Target, Peptidase M15 (the sequence may be one domain of it): MMYSLREDGNWRISDHFFVNEFRCKDGTDPVCVDGELLDILECVLLKFGKPVVINSGYRTPSYNKKIGGAKFSQHMYGRAADIVVKGVEPVVVYNFLCEAFPISCGFGLYQSFVHVDCRATKSRWKG
Starting design, a minibinder of 79 residues: MEEIIERIARKYTSRVRIKRRKPFARHREKYVARIRGLSEEDEKKLVRDLRREFPRGSWAPIRQSPDLLLLIVFLPKEN

Co-folded model of the target and the binder:
């Protein structure tokens, strides 16, 4: 779904998440958020009962290139988020996601966050 | 779909309530099963059985208390 940061930024688009949480860091007005991503993130929040901080959500192509992002990054389609669950180690979040969505999605374990995307073909990695 | 999920869960406990919910992804169906009296061992067996029955499904087991499991189920639409 495509939103306007200016007009819709304070809209609650799932049980717990707002449009502005997914905004591209380049300040662009368009914000893209896929409902599949919201479904996954709501499961994470329900599982841990702790704030889920979105370190990186939607990325414009120019911003993605600027930060050295992958050529076909799921972030550019609003289908990915790099998340931190407050008080929960990234490996614990990663393990839950892999167990809950065993045949799909891209999950990446990093030192300080977990990459989550809703791609159809299963992908797992450690950064 | 609720009926099949419920039948499978009832192999392990009779205390099962399932409701259809709206997913945020329009191409999927969402169900929330509230399951009581299910051991952690039987939880693993239930998830295994559901994956066998619905190989394209996703399952998020969320234990709320020792007695209560929320199982959040996403299945593709049949169209």
């Amino acid at each position: 779904m495509m939103y306007s940061l200016r007009e819709d930024g304070n809209w609650r688009i799932s049980d717990h998440f707002f449009v502005n949480e997914f905004r591209c860091k380049d300040g662009t007005d368009p914000v893209c958020v896929d409902g599949e991503l919201l479904d996954i993130l709501e499961c994470v929040l329900l599982k841990f009962g702790k704030p889920v901080v979105i370190n990186s959500g939607y990325r414009t192509p120019s911003y993605n290139k600027k930060i050295g992002g992958a050529k076909f990054s799921q972030h550019m389609y609003g289908r990915a988020a790099d998340i931190v669950v407050k008080g929960v180690e990234p490996v614990v979040v990663y393990n839950f996601l892999c167990e809950a969505f065993p045949i799909s999605c891209g999950f990446g374990l990093y030192q300080s966050f977990v990459h989550v995307d809703c791609r159809a073909t299963k992908s797992r990695w450690k950064g | 779909m609720e009926e099949i999920i419920e039948r499978i869960a009832r192999k392990y406990t009779s205390r099962v309530r399932i409701k259809r919910r709206k997913p945020f992804a329009r191409h999927r169906e969402k169900y929330v099963a509230r399951i009581r009296g299910l051991s952690e061992e039987d939880e693993k067996k239930l998830v295994r059985d559901l994956r066998r029955e619905f190989p394209r499904g996703s399952w998020a087991p969320i234990r709320q208390s020792p007695d209560l499991l929320l199982l959040i189920v996403f299945l593709p639409k049949e169209n």

The binding outcomes below are inferred from modelled interfaces; structures and outcomes alike are computed, and none is measured.

Trial 1 makes two substitutions in the starting design, P55A in a loop and I72S in strand 4. Together they are predicted to impair binding greatly, so the starting design stays the current lead. In the lead, I72 rests against the target's C43, while P55 only grazes the target's I103. With both changed, the model no longer settles on a confident placement of the binder. A likely reason is that serine, small and polar, gives up the greasy contact that isoleucine makes with C43, though the pair does not show how much P55A adds.

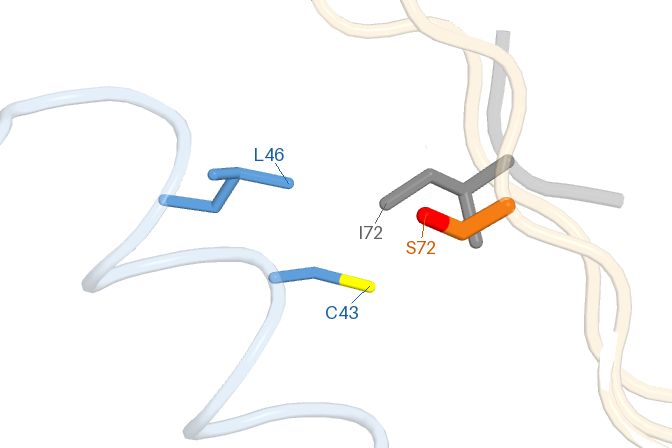
I72S near the target's C43 and L46, with the old side chain in gray, the new one in orange and the target's residues in blue. Throughout, dashed lines are the polar contacts of just the one model drawn; a bond that most other predictions lack is treated as absent in the text.

Trial 2 turns to strand 3 with S58G and A60R. The pair is predicted to impair binding by a wide margin, and neither substitution is kept. S58 lies against the target's F101, and A60 against the target's C43. The variant has no reliably predicted pose, so no new contacts can be described. Size offers a plausible explanation: arginine is long and charged, and it replaces a very small residue that sits directly on the target.

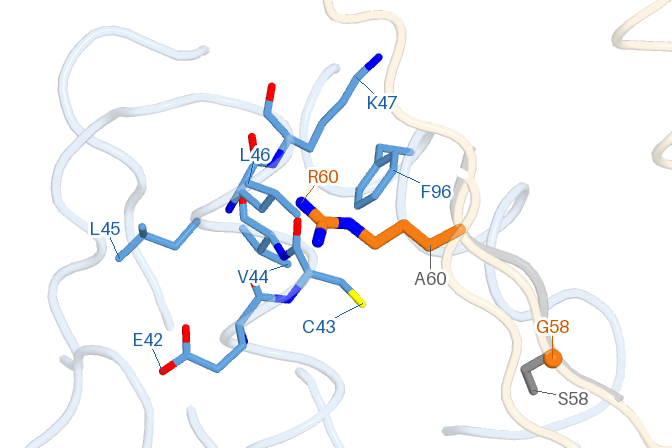
S58G and A60R, with the variant laid onto the earlier design's pose, near target residues including C43, L46 and K47.

Trial 3 combines A25I, in a loop, with F74M, in strand 4. Binding is predicted to be greatly impaired, and the lead does not change. A25 touches the target's E36, and its backbone hydrogen-bonds to the target's D39. F74 covers the target's D39, C43 and F101. The prediction for the double variant is too uncertain to show which of these contacts survive. Isoleucine is much bulkier than alanine and may not fit so close to E36, but F74M could equally be responsible.

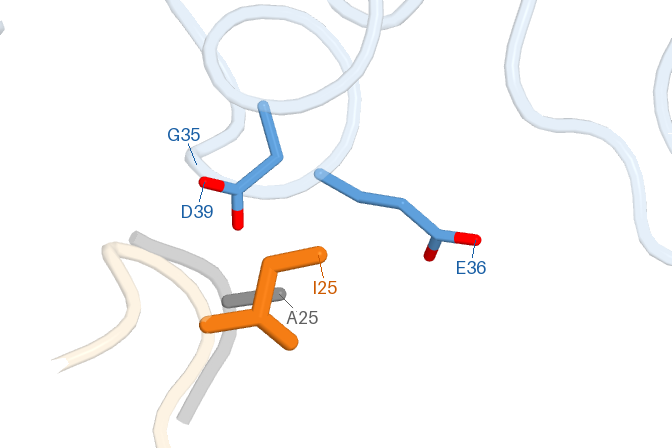
A25I beside the target's G35, E36 and D39.

Trial 4 tries A25I again, now with P55K. This pair, too, is predicted to impair binding greatly, and the lead stands. The contacts at stake are those of A25 with the target's E36 and D39, plus the marginal touch of P55 on I103. Once more the binder cannot be placed with confidence. A25I is common to trials 3 and 4, which fits the idea that bulk is unwelcome at this position, yet it has not been tested alone.

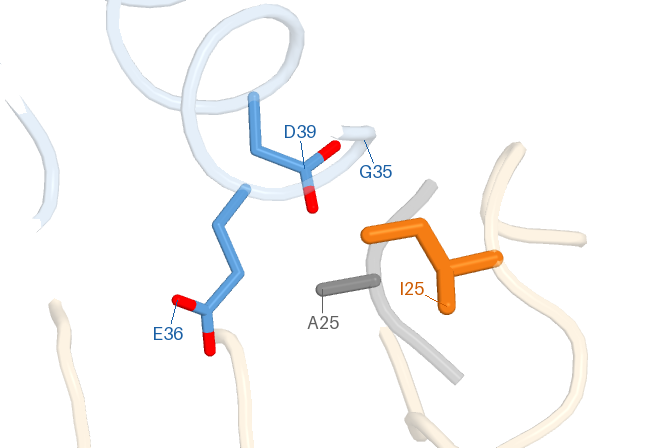
A25I, from the variant that also carries P55K, with the target's G35, E36 and D39.

Trial 5 pairs A60R with F74Q, on neighboring strands of the binder. The two are predicted to impair binding severely, and both are dropped. In the lead, A60 and F74 both contact the target's C43, and F74 also reaches D39 and F101. No dependable pose emerges for the variant. Glutamine is polar and lacks an aromatic ring, so it probably replaces F74 poorly against C43 and F101; A60R may contribute as well.

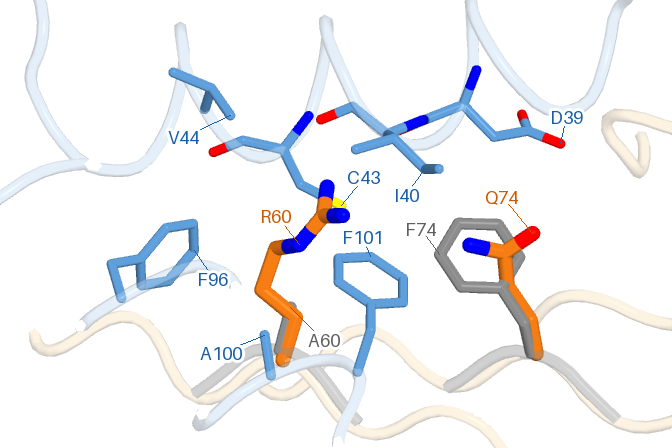
A60R and F74Q, with the variant laid onto the earlier design's pose, near target residues including D39, C43 and F101.

Trial 6 makes the substitutions H27F, in a loop, and R28A, at strand 2. Binding is predicted to be impaired, plainly but less drastically than in the trials so far, and the lead is kept. Both original residues address the target's E36: H27 through a hydrogen bond and close contact, R28 through a salt bridge. The variant's placement is uncertain. Neither phenylalanine nor alanine has a side chain that can pair with an acidic residue, which probably leaves E36 poorly satisfied.

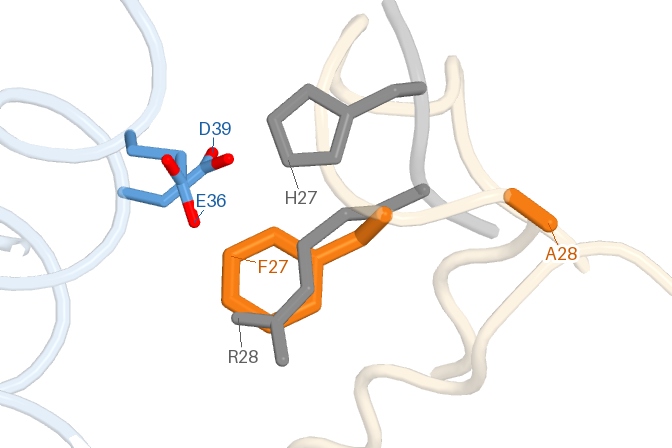
H27F and R28A, with the variant laid onto the earlier design's pose, near the target's E36 and D39.

Trial 7 changes two phenylalanines, with F24V in a loop and F74N in strand 4. The result is predicted to impair binding greatly, so both phenylalanines remain in the lead. F24 spreads over the target's S14, G35, L38 and D39, and its backbone hydrogen-bonds to D39; F74 contacts D39, C43 and F101. The model loses its confident pose. Both replacements are smaller and neither is aromatic, so a loss of buried greasy surface is the likely cause, without a way to divide it between them.

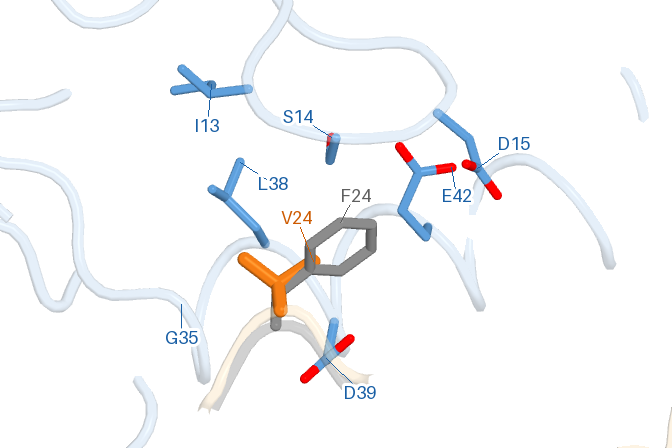
F24V near target residues including S14, G35, L38 and D39.

Trial 8 joins A60R to F74L. It is predicted to impair binding by a large margin, and the starting design is still the lead. A60 touches the target's C43, and F74 touches D39, C43 and F101. Here as well, the predicted placement cannot be trusted. Leucine is greasy like phenylalanine, so polarity at position 74 cannot be the problem this time; the long, charged arginine at position 60 is a plausible one.

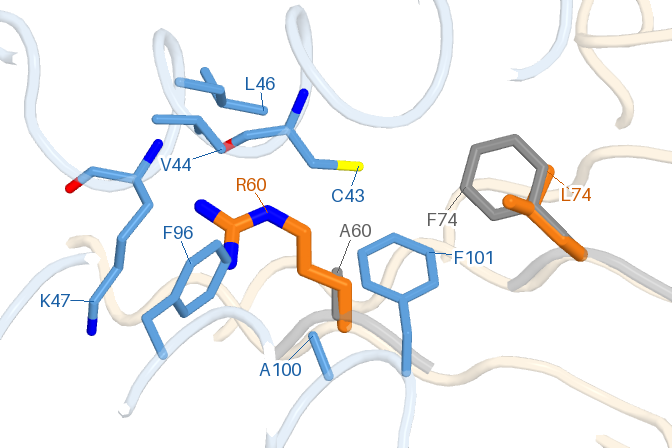
A60R and F74L, with the variant laid onto the earlier design's pose, near target residues including C43, K47 and F101.

Trial 9 places W59F and P61A in strand 3. The pair is predicted to improve binding greatly, and both substitutions are carried forward in a new current lead. At position 59, the backbone hydrogen bonding with the backbone of the target's A100 is the same before and after. Position 61 lightly touches the target's K47 and F96 in both designs. R51, in helix 2, even loses its contact with the target's P102. The listed contacts therefore do not explain the gain, and the trial does not show which substitution brings it.

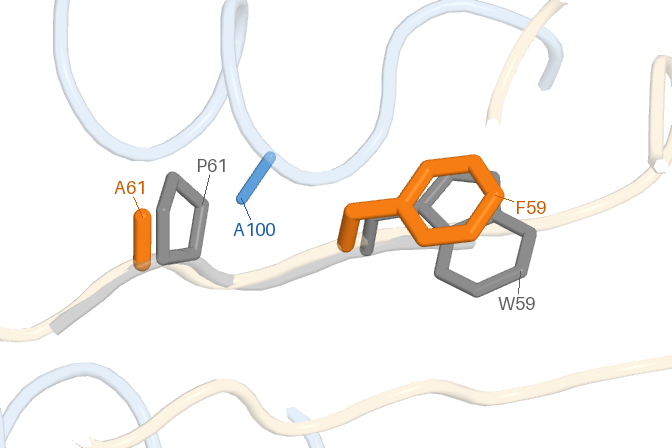
W59F and P61A near the target's A100.

Trial 10, built on that new lead, introduces T13S and R56L, both in loops. They are predicted to leave binding about unchanged, and the lead keeps T13 and R56. Position 13 has no steady contact with the target before or after. At position 56, arginine only brushes the target's I103, whereas leucine rests firmly on it. Two greasy side chains meeting is reasonable chemistry, but here the added contact brings no predicted benefit.

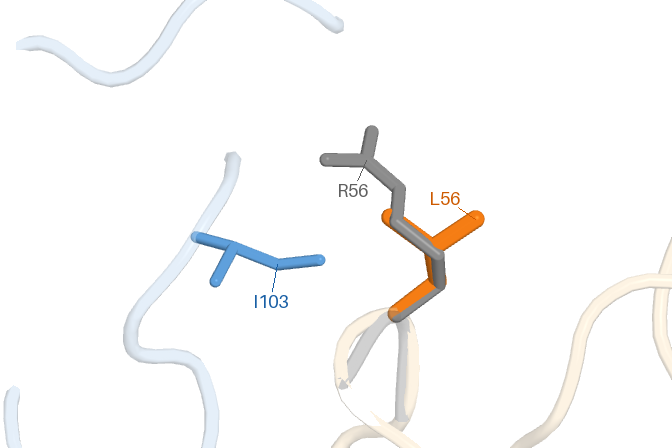
R56L beside the target's I103.

Trial 11 tests R28Q in strand 2 together with A61L in strand 3. Predicted binding stays about level, and neither substitution is adopted. R28 forms a salt bridge with the target's E36 and lies against it; Q28 has no charge and makes only faint contact with E36 and D39. L61 touches K47 and F96 as lightly as A61 does. The lost salt bridge would be expected to cost something, so it may matter little here, or A61L may offset it.

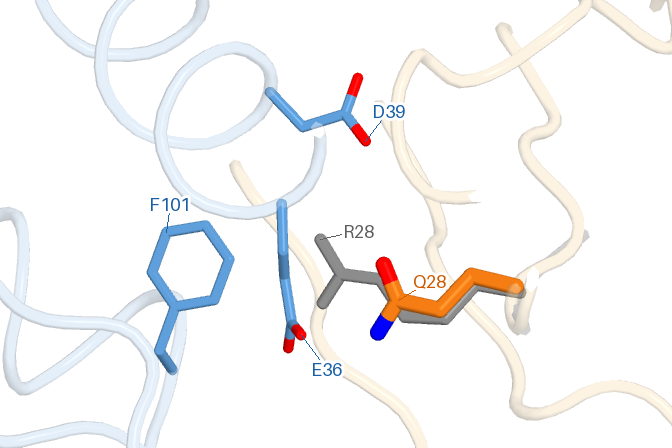
R28Q near the target's E36, D39 and F101.

Trial 12 applies S58N and I62L, both in strand 3. Binding is predicted to be greatly impaired, and the lead is unchanged. N58 still contacts the target's F101, as S58 does. L62 keeps the contacts of I62 with the target's L46 and K47 and adds F96. Elsewhere, I72 loses its contact with C43. That loss may reflect a small shift in packing around the changed residues, but the contacts account for little of so large a drop.

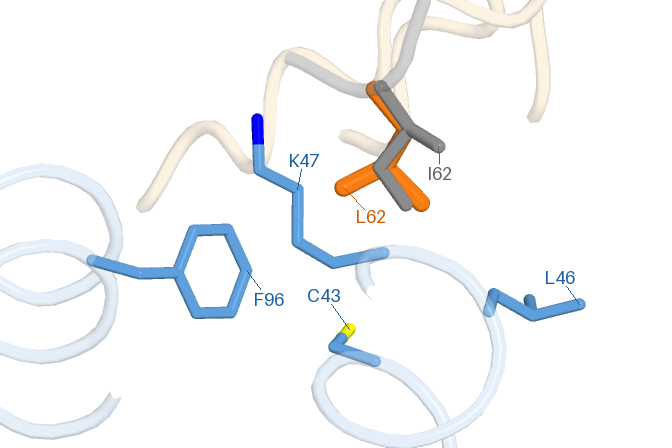
I62L near the target's C43, L46, K47 and F96.

Trial 13 returns to A25, now with A25L, and adds L70V in strand 4. The pair is predicted to impair binding greatly, and the lead retains A25 and L70. A25 sits against the target's E36, with its backbone hydrogen-bonded to D39; L70 makes only slight contact with the target's L46. The variant yields no trustworthy pose. Leucine, like isoleucine in the earlier trials, is far larger than alanine, so crowding near E36 is again the likelier explanation, though L70V is not excluded.

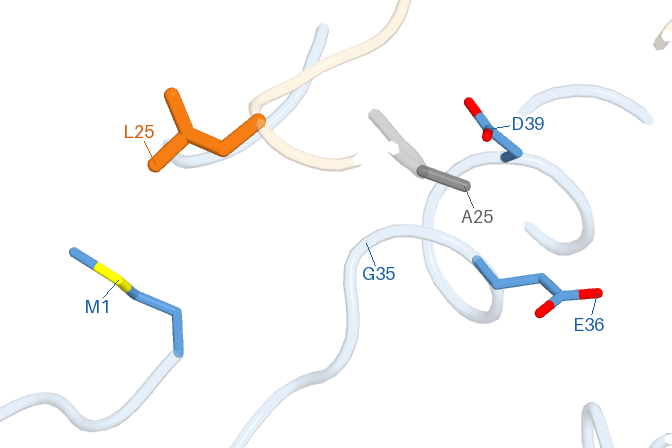
A25L, with the variant laid onto the earlier design's pose, near target residues including G35, E36 and D39.

Trial 14 substitutes two loop residues, F24R and H27T. Binding is predicted to be far weaker, and the lead stays as it is. This time the model gives a pose, but a shifted one. R24 forms a salt bridge with the target's D15 and lies against S14, but it also comes close to the target's R12, which has the same charge. T27 loses the hydrogen bond to E36 and rests on S14 and L38 instead. The contacts of A25 with E36 and D39 disappear, as does the salt bridge from R28 to E36. The new salt bridge probably does not repay the lost contacts.

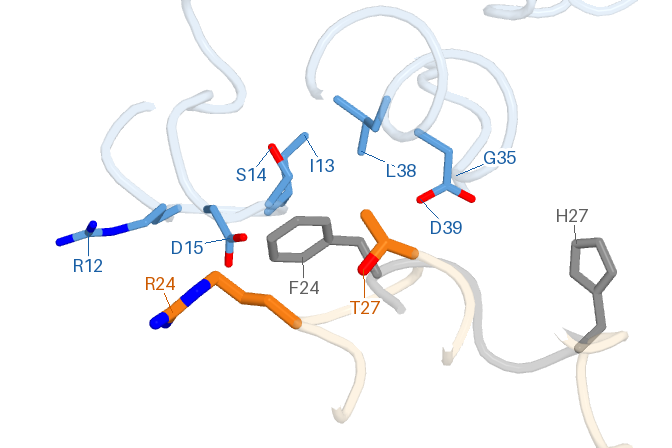
F24R and H27T, with the old binder laid onto the new pose, near target residues including R12, S14, D15 and D39.

Trial 15 replaces F24 with methionine, F24M, and makes the substitution L70I in strand 4. The two are predicted to impair binding, though not as severely as the previous pair, and neither is kept. M24 retains every listed contact of F24: S14, G35, L38 and D39 on the target, along with the backbone hydrogen bond to D39. I70 still only skims L46. The contacts do not explain the loss; the missing aromatic ring at position 24 is one possibility.

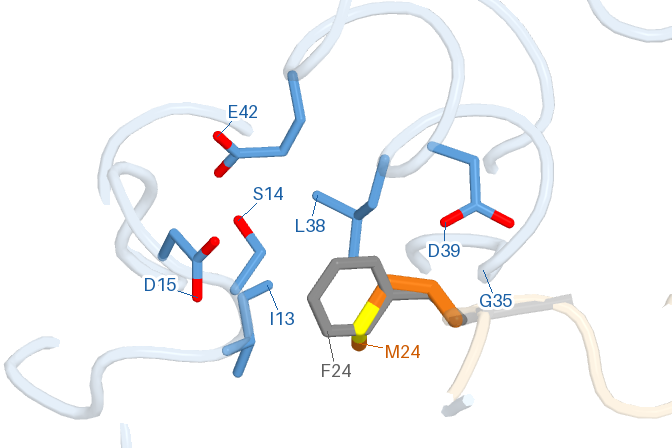
F24M near target residues including S14, G35, L38 and D39.

Trial 16 brings in G57V, in a loop, and I62V, in strand 3. Predicted binding is about the same, so the lead is not replaced. V57 makes slight contact with the target's A100 and P102, where G57 grazes P102 and I103. V62 holds the contacts of I62 with L46 and K47. R51 gains a contact with the target's E99, while A60 loses its own with C43. Valine is greasy and only a little smaller than isoleucine, which probably explains why position 62 tolerates it.

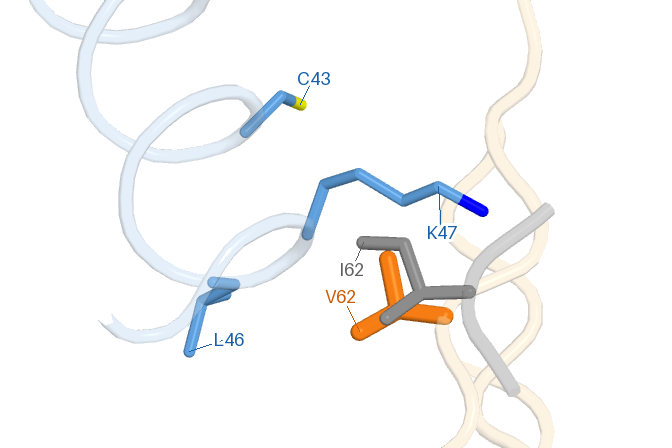
I62V near the target's C43, L46 and K47.

Trial 17 puts polar residues at two greasy positions, with F24S and I62Q. The combination is predicted to impair binding greatly, and neither substitution is carried forward. F24 covers the target's S14, G35, L38 and D39; I62 covers L46 and K47. The model cannot place the variant with confidence. Serine and glutamine are poor partners for the greasy parts of this surface, which probably accounts for the loss, but the shares of the two cannot be separated.

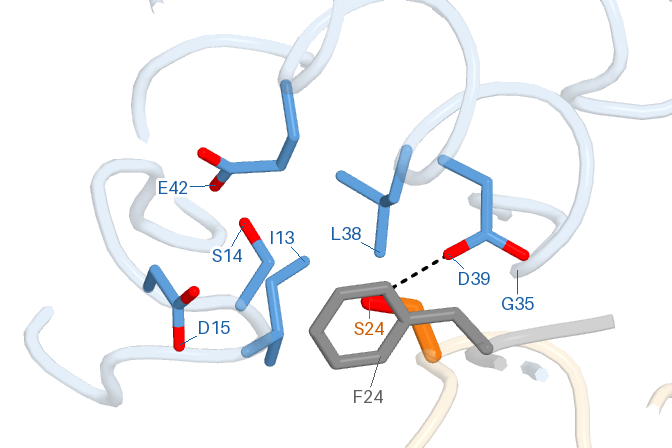
F24S near target residues including S14, G35, L38 and D39.

Trial 18 makes the substitutions M1R, at the binder's loop-like start, and R28K, in strand 2. Together they are predicted to improve binding, and both enter the current lead alongside W59F and P61A. Position 1 has no steady contact with the target in either design. K28 keeps the salt bridge with the target's E36 but not the closer packing of R28, and I62 gains a contact with F96. Retaining the positive charge at position 28 fits the result, though the contacts do not show which substitution helps.

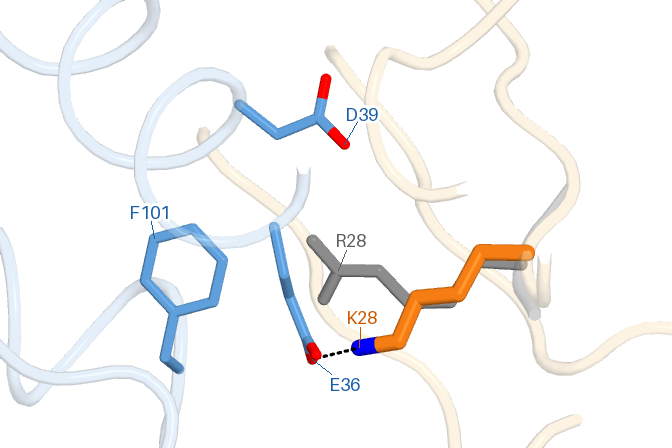
R28K near the target's E36, D39 and F101.

The overall best design is the one from trial 18, which carries M1R, R28K, W59F and P61A and is predicted to bind far better than the starting design: REEIIERIARKYTSRVRIKRRKPFARHKEKYVARIRGLSEEDEKKLVRDLRREFPRGSFAAIRQSPDLLLLIVFLPKEN

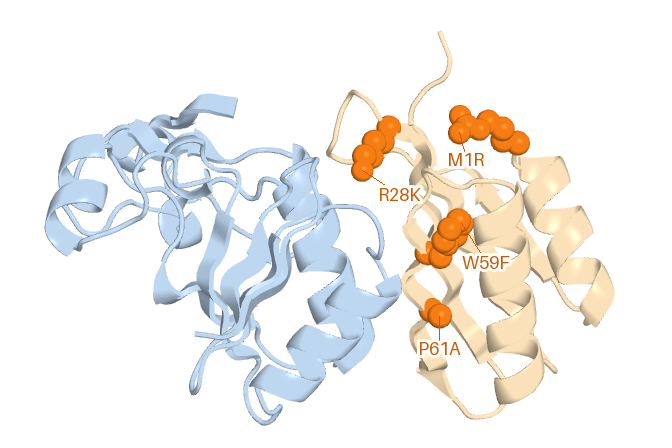
The whole final complex, with the target in pale blue, the binder in pale orange and the side chains that differ from the start as orange spheres.

The predictions favor a binder that presents a greasy face to this target and places a few polar contacts at its edge. F24 serves the surface around S14, G35, L38 and D39, and every replacement tried there, whether smaller, polar, charged or merely non-aromatic, comes with weaker predicted binding. F74 serves D39, C43 and F101, and no replacement tried there succeeds either. Each of these changes has a partner, so the case for a large aromatic at both positions is strong but not isolated.

Position 62, facing L46 and K47, favors a greasy branched side chain: isoleucine is kept and valine is tolerated, while leucine and glutamine appear only in pairs that fare much worse. I72 against C43 looks similar, on the evidence of a single paired trial. Positions 25 and 60 favor small alanine, and it seems wise to avoid isoleucine or leucine at the first and arginine at the second. At position 59, phenylalanine keeps the backbone pairing with A100 and belongs to the best design.

Near E36, the predictions favor H27 with lysine at position 28. Positive charge there is sensible but not proven essential, since glutamine is tolerated alongside A61L. Filling marginal positions such as 56 and 57 with greasier residues brings no predicted gain, and a new salt bridge is no bargain if it displaces F24.